# A helical minibinder against a bacterial response regulatory domain

The starting design is an 81-residue minibinder that lays its second and third helices against a bacterial response regulatory domain-containing protein.

Target sequence: METSPKSILIIDDEEAIVLLLTTIFGLYGYTSHSCTQPLHAFRMAEELKPDLIILDIAMPEKDGYEICVELKASPSTRNIPIIMLTALALNQDRRKGLEAGADGFVFKPFDPQVVMAEIGRLLS

Starting binder sequence: QKFKKFFSSSEFEKEIEKRIKKYQKLQRKSPNSKRKKKLKKAIRILRKFKKLFRKGNDKQKKALKKVFKILLEIIEKFLEQ

Computed backbone of the complex, before any changes:
Amino acid sequence: METSPKSILIIDDEEAIVLLLTTIFGLYGYTSHSCTQPLHAFRMAEELKPDLIILDIAMPEKDGYEICVELKASPSTRNIPIIMLTALALNQDRRKGLEAGADGFVFKPFDPQVVMAEIGRLLS
Amino acid sequence: QKFKKFFSSSEFEKEIEKRIKKYQKLQRKSPNSKRKKKLKKAIRILRKFKKLFRKGNDKQKKALKKVFKILLEIIEKFLEQ
Repeated sequence: METSPKSILIIDDEEAIVLLLTTIFGLYGYTSHSCTQPLHAFRMAEELKPDLIILDIAMPEKDGYEICVELKASPSTRNIPIIMLTALALNQDRRKGLEAGADGFVFKPFDPQVVMAEIGRLLS
Repeated sequence: QKFKKFFSSSEFEKEIEKRIKKYQKLQRKSPNSKRKKKLKKAIRILRKFKKLFRKGNDKQKKALKKVFKILLEIIEKFLEQ
């Protein structure tokens, strides 16, 4: 457990959500980084090479589906697991996320145990 | 009125500090090394939250006030493990 900790990139324009996720991840031994500007998300993922990405769907300027497609299309980032955050359990959001290449989903407001279980599944 | 409290920024900082002091007291009294480590992490989180609040503009302070109760719930669940 003292090897380098796994790192998570959080892409969400809402600072309060970033704080909550950063808190959860830090409590469970992960390093986290955040991107609150969706137009910068791809570059940050390339530079940081995180072990997992948490990606919000509903963001201004560029939605999470667009970012997910972009990340999965690039050789440098395509292998990074992506968990999408969705505000509602709409079947349309889940289908669009899967079509974009998302590896998992978490609903807002989220339970820390659910978030950590999904991360564990994708990093195991 | 179970989730809405209106505080001035000064009063809200005092509420954060009150929680930090509560956890520091619990940490000193805890006989369990694992629990002491968890409380140390909880205190660190609240100190970071306090710093972000003090540095934030009015919009950022408002957002942090909204999530404080949720943050405490996350910390409490962590401490119960």

The binder covers a largely nonpolar face of one target helix. From binder helix 2, I45 meets target T23 and L27, and F49 meets L19. Along helix 3, L64 rests on target L19, V67 on A16, I70 on L20, L71 on T23 and F78 on L27, while I74 spans L20, I24 and P112. Binder Q81 hydrogen-bonds to target Y28.

All structures here are computed, and each outcome is inferred from a model's assessment of the interface, with nothing measured. Each mutant is built on and compared with the baseline, the best design up to that point.

## L64M/K77L

Binder L64 rests on target L19, and K77 grazes target D111. Predicted binding is essentially unchanged, so the baseline stands. M64 only brushes target A16, and L77 skims Y28, P112 and Q113, probably burying too little surface to matter.

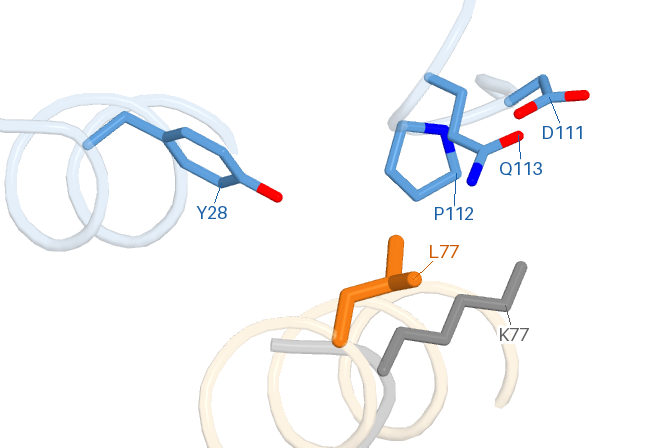
K77L near target Y28, D111, P112 and Q113, with the old side chain gray, the new one orange and target residues blue, as in every close-up. Each close-up shows one of several predicted models, with close polar atoms joined by dashes; the text counts only contacts that most of the models share.

## L71F/F78I

Binder L71 contacts target T23, and F78 covers target L27. The mutant is predicted to bind about as tightly, and neither swap is kept. In a shifted pose, F71 reaches target L20 as well as T23, and I78 retains L27. Both positions seem to tolerate this exchange of large nonpolar groups.

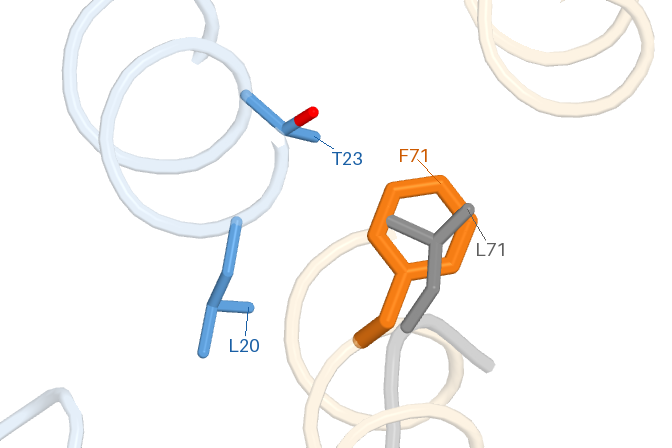
L71F beside target L20 and T23.

## I70M/Q81F

Binder I70 lies against target L20, while Q81 makes its hydrogen bond to target Y28. Again the prediction hardly moves, and the baseline stays. M70 preserves the L20 contact, whereas F81 finds no lasting partner. The terminal hydrogen bond may be dispensable, although new contacts from binder L52, L64 and L71 could mask its loss.

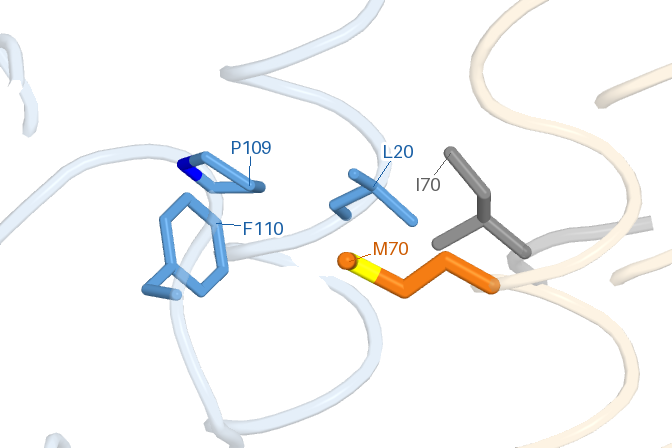
I70M with target L20, P109 and F110.

## L71V/F78P

These swaps replace the binder side chains that meet target T23 and L27, respectively. The mutant is predicted to bind more weakly and is dropped. It cannot be placed reliably on the target. Valine has less reach than leucine, and proline disrupts helical hydrogen bonding, so either could be responsible.

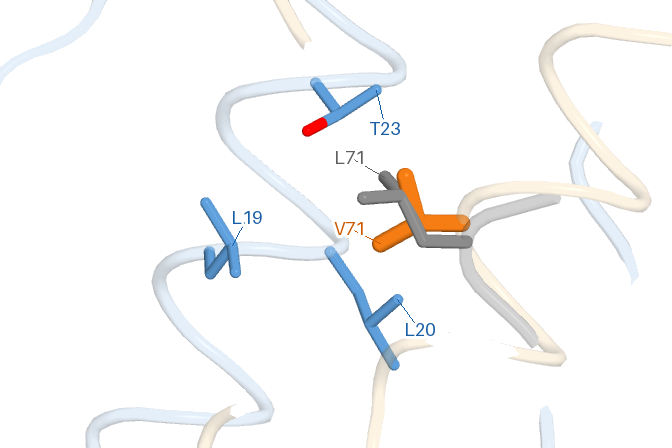
L71V overlaid on the earlier pose, with target L19, L20 and T23.

## I70A/I74K/K77V

Binder I70 and I74 share target L20, I74 also meets I24 and P112, and K77 grazes D111. Weaker binding is predicted, leaving the baseline in place. No dependable pose emerges. Shortening one nonpolar side chain while putting a charge in place of another plausibly spoils the fit to this greasy patch.

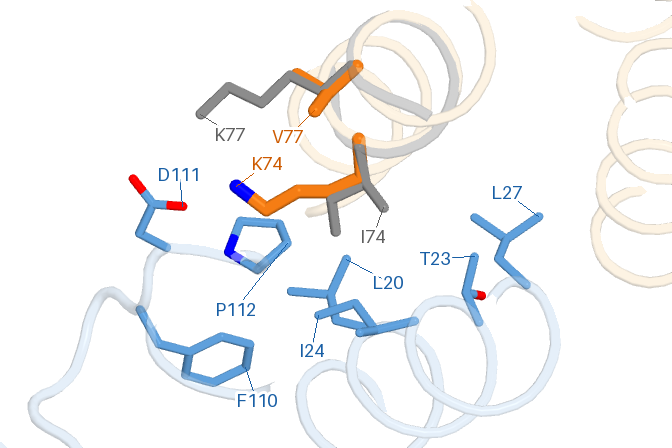
I74K/K77V overlaid on the earlier pose, with target L20, T23, I24, L27, F110, D111 and P112.

## F7L/A63S

Binder F7, in a loop, has no stable target contact, and A63 on helix 3 just brushes target A16. This mutant is predicted to bind more tightly and becomes the baseline. S63 hydrogen-bonds to target E14, and binder L52, L64 and L71 gain contacts with target L19, A16 and L20, respectively. L7 remains off the interface. A hydroxyl suits the acidic edge of the site, making serine the likelier contributor, though it is not tested alone.

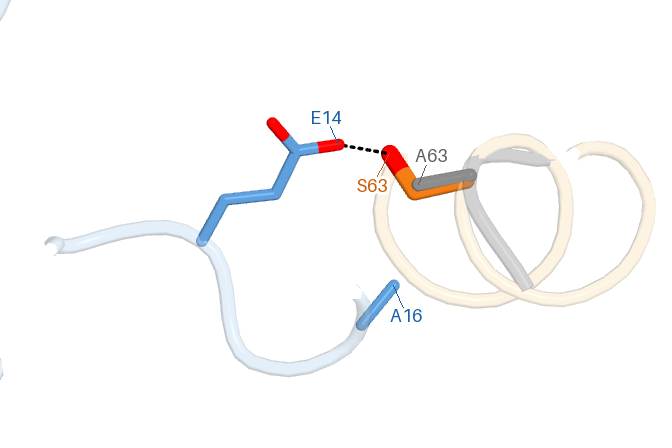
A63S with target E14 and A16, the old binder overlaid on the new pose.

## K2L/K48R/L64A

Binder K2 has no regular partner, K48 lies along target L19, and L64 now rests on target A16. Predicted binding tightens, and all three swaps are carried forward. L2 stays clear of the target, R48 keeps L19, and A64 barely reaches A16. Binder L52 now meets target E15 and A16, while I45 leaves L27. The smaller residue at 64 may let L52 settle closer, but the swaps cannot be separated.

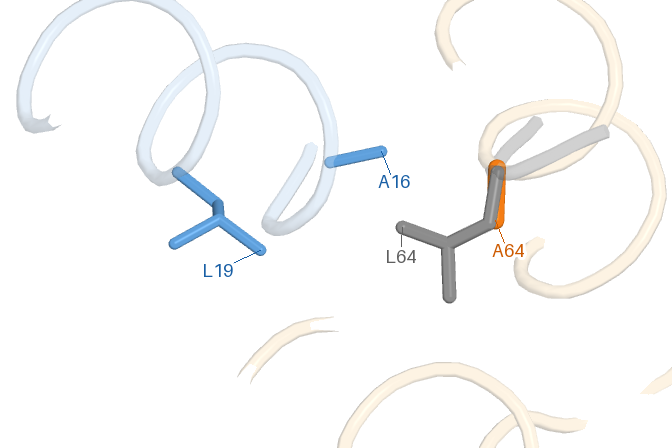
L64A beside target A16 and L19.

## L26K/K41I/I74F

Binder L26 on helix 1 makes no lasting target contact, K41 leans on target L27, and I74 meets target I24 and P112. The mutant is predicted to bind far more weakly and is discarded. With no trustworthy pose, the cause is uncertain. Lysine at 26 might disturb the binder's fold, or the phenyl ring might lack room among these neighbors.

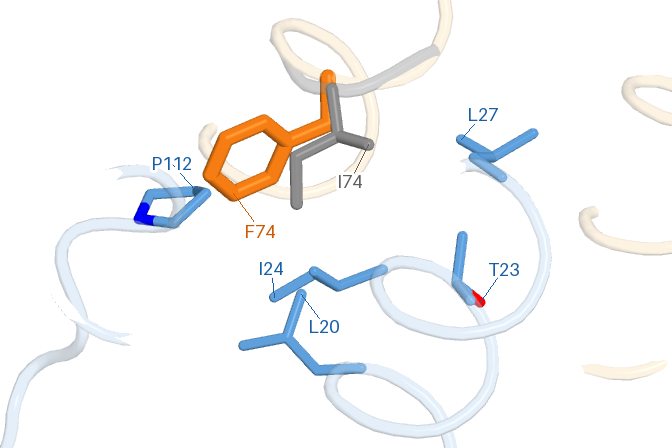
I74F overlaid on the earlier pose, with target L20, T23, I24, L27 and P112.

## R48L/V67I/F78H

Binder R48 contacts target L19, V67 sits over A16 and L20, and F78 covers L27. Predicted binding weakens sharply, so the baseline holds. The complex has no reliable arrangement. Histidine is a more polar partner for leucine, and isoleucine could crowd position 67, but the loss of arginine may matter too.

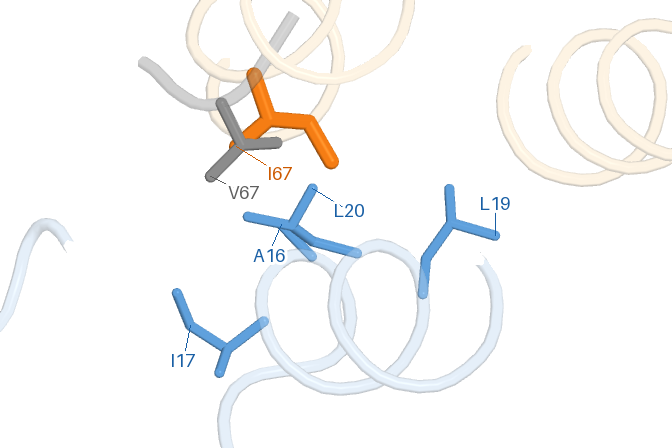
V67I with target A16, I17, L19 and L20.

## I45A/I74F

Binder I45 touches target T23, and I74 touches target I24 and P112. The pair is predicted to bind more tightly, giving a new baseline. The binder shifts, and F74 spreads across target I24, L27, Y28, P112, Q113 and M116. A45 meets target L27, while binder F49 gains T23 and F78 gains Y28. Since I74F also appeared in a much poorer mutant, its value seems to depend on context. Trimming position 45 may give the ring the room it needs.

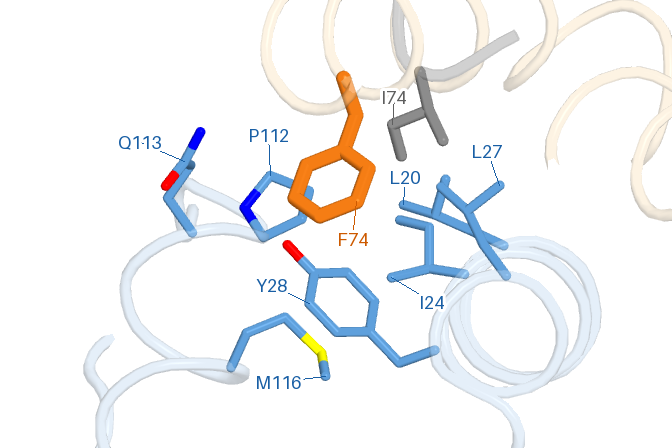
I74F among target L20, I24, L27, Y28, P112, Q113 and M116.

## V67S/E73I

Binder V67 contacts target A16 and L20, whereas E73 has no steady partner. Much weaker binding is predicted, and the swaps are set aside. S67 keeps only L20, and I73 grazes target P112. Binder F74 loses target L27, Y28 and Q113, which may explain the decline, although which swap unseats it is unclear.

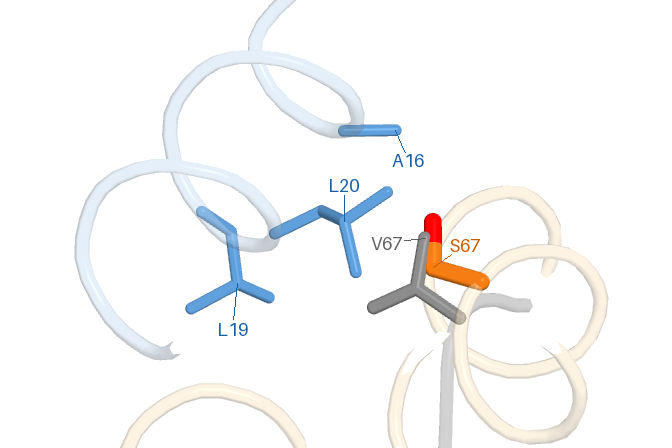
V67S near target A16, L19 and L20.

## Q60Y/V67F

Binder Q60 skims target E15 and L19, and V67 lies over A16 and L20. The mutant is predicted to bind more weakly and is not retained. Y60 settles against E15 and L19, and F67 adds target I17, yet binder S63 loses A16 and I70 loses L20. The added bulk may displace neighbors that already fit.

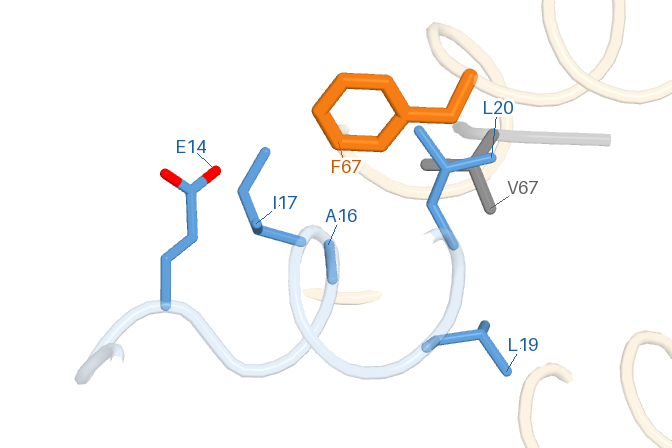
V67F with target E14, A16, I17, L19 and L20.

## F49T/F78L

Binder F49 covers target L19 and T23, and F78 covers L27 and Y28. The prediction is for far weaker binding, so the baseline remains. The pose moves, with T49 scarcely reaching L19 and L78 keeping only L27. Isoleucine was tolerated at 78 earlier, which casts suspicion on the small, polar threonine at 49, though that comparison involves a different baseline.

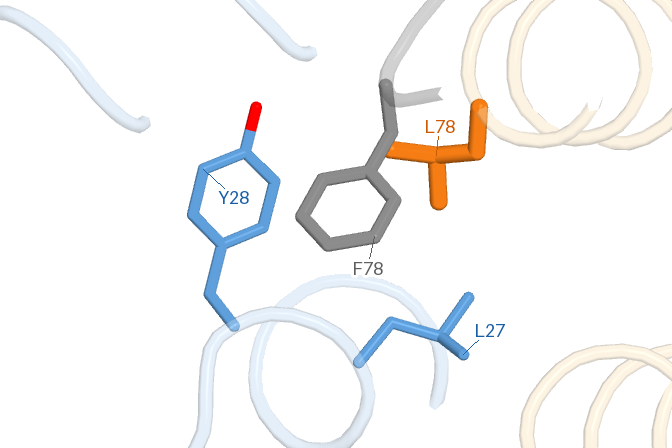
F78L beside target L27 and Y28.

## Q1S/K66E/K77E

Binder Q1 has no stable contact, and K66 grazes target E14 and A16. K77 now forms a salt bridge with target D111 and touches Q113. Predicted binding is much the same, and nothing is carried forward. S1 stays free and E66 brushes A16. E77 puts a like charge near D111 but hydrogen-bonds to Q113. These effects may offset each other, or the salt bridge may contribute little.

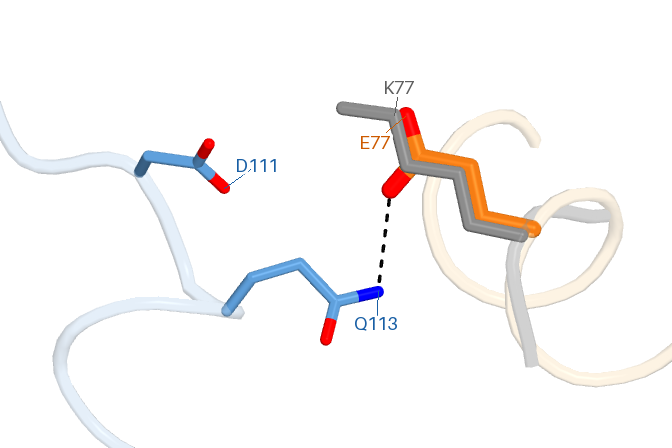
K77E near target D111 and Q113.

## K38D/K66E/V67S

Binder K38 on helix 2 lacks a steady partner, K66 grazes target E14 and A16, and V67 contacts A16 and L20. This combination is predicted to bind more tightly and takes over as the baseline. In a shifted pose, D38 meets target L27, and binder K41 hydrogen-bonds to the backbone of target G26 while lying against G26 and L27. S67 retains both A16 and L20, and E66 is out of contact.

K66E and V67S each appeared earlier in mutants that brought no gain. The difference may lie in K38D or in the combination, perhaps through the new anchoring of helix 2.

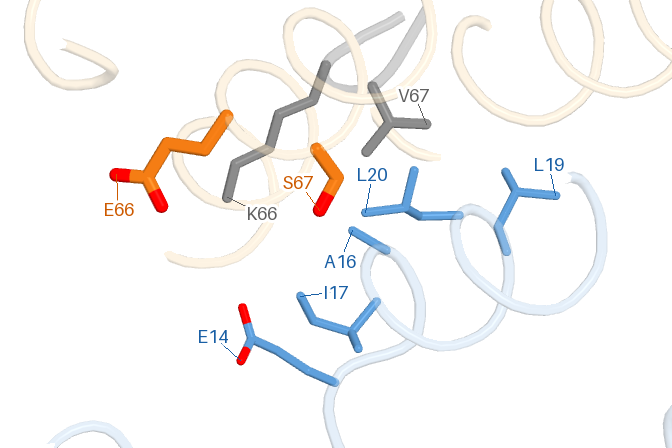
V67S/K66E with target E14, A16, I17, L19 and L20.

## K29E/K41I/K77E

Binder K41 holds target G26 and L27, while K29 and K77 have no lasting contacts in this pose. No real change in binding is predicted, and the baseline is kept. I41 gives up the backbone hydrogen bond but still meets L27, and both glutamates remain free. The bond therefore appears replaceable, possibly by isoleucine's nonpolar contact.

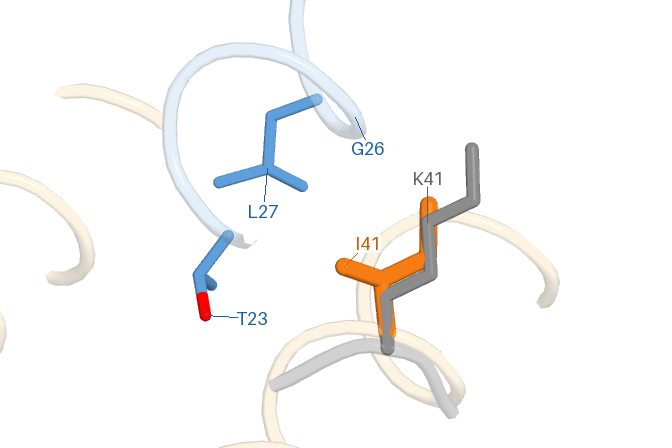
K41I near target T23, G26 and L27.

## L52G/L71Y/F74Y

Binder L52 contacts target E15 and A16, L71 meets L20 and T23, and F74 spans I24, L27, Y28 and P112. The mutant is predicted to bind far more weakly and is rejected. No credible pose is found. Glycine removes a side chain and tends to destabilize helices, while the tyrosines could bury hydroxyls against nonpolar surface. Any of these might contribute.

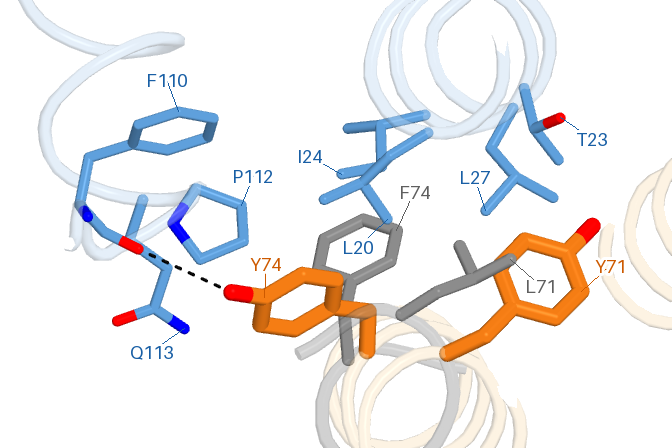
F74Y/L71Y with target L20, T23, I24, L27, F110, P112 and Q113.

## What the target asks of a binder

The best design is the K38D/K66E/V67S mutant, which also carries K2L, F7L, I45A, K48R, A63S, L64A and I74F. Its interface is modelled with confidence, and it is predicted to bind far more tightly than the starting design.

Final binder sequence: QLFKKFLSSSEFEKEIEKRIKKYQKLQRKSPNSKRKKDLKKAIRALRRFKKLFRKGNDKQKKSAKESFKILLEFIEKFLEQ

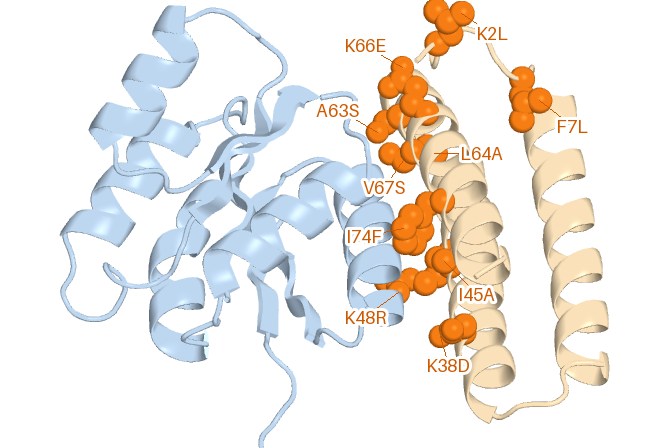
The final complex, with the target pale blue, the binder pale orange and side chains that differ from the start as orange spheres.

The predictions favor large nonpolar side chains over the target's hydrophobic helix face. Binder F49 covers target A16, L19 and L20, with L52 at E15 and A16. Binder I70 and L71 share L20, and F74 and F78 enclose L27 and Y28, with F74 also reaching I24 and P112.

Small residues are favored between these large ones, as alanine at binder 45 and 64 and, in the right company, serine at 67. Polar groups suit the rim, where binder S63 bonds to target E14, D38 and K41 lie by L27, and R48 lies along L19. The polar links from binder 41, 77 and 81 appear optional.

The predictions argue against adding bulk at binder 67, removing most of the side chain at 49, 52 or 70, placing polar or charged groups at 71, 74 or 78, and putting proline or glycine in the contacting helices. Each of these patterns comes from combined swaps, and the same swap can fare very differently as its neighbors change.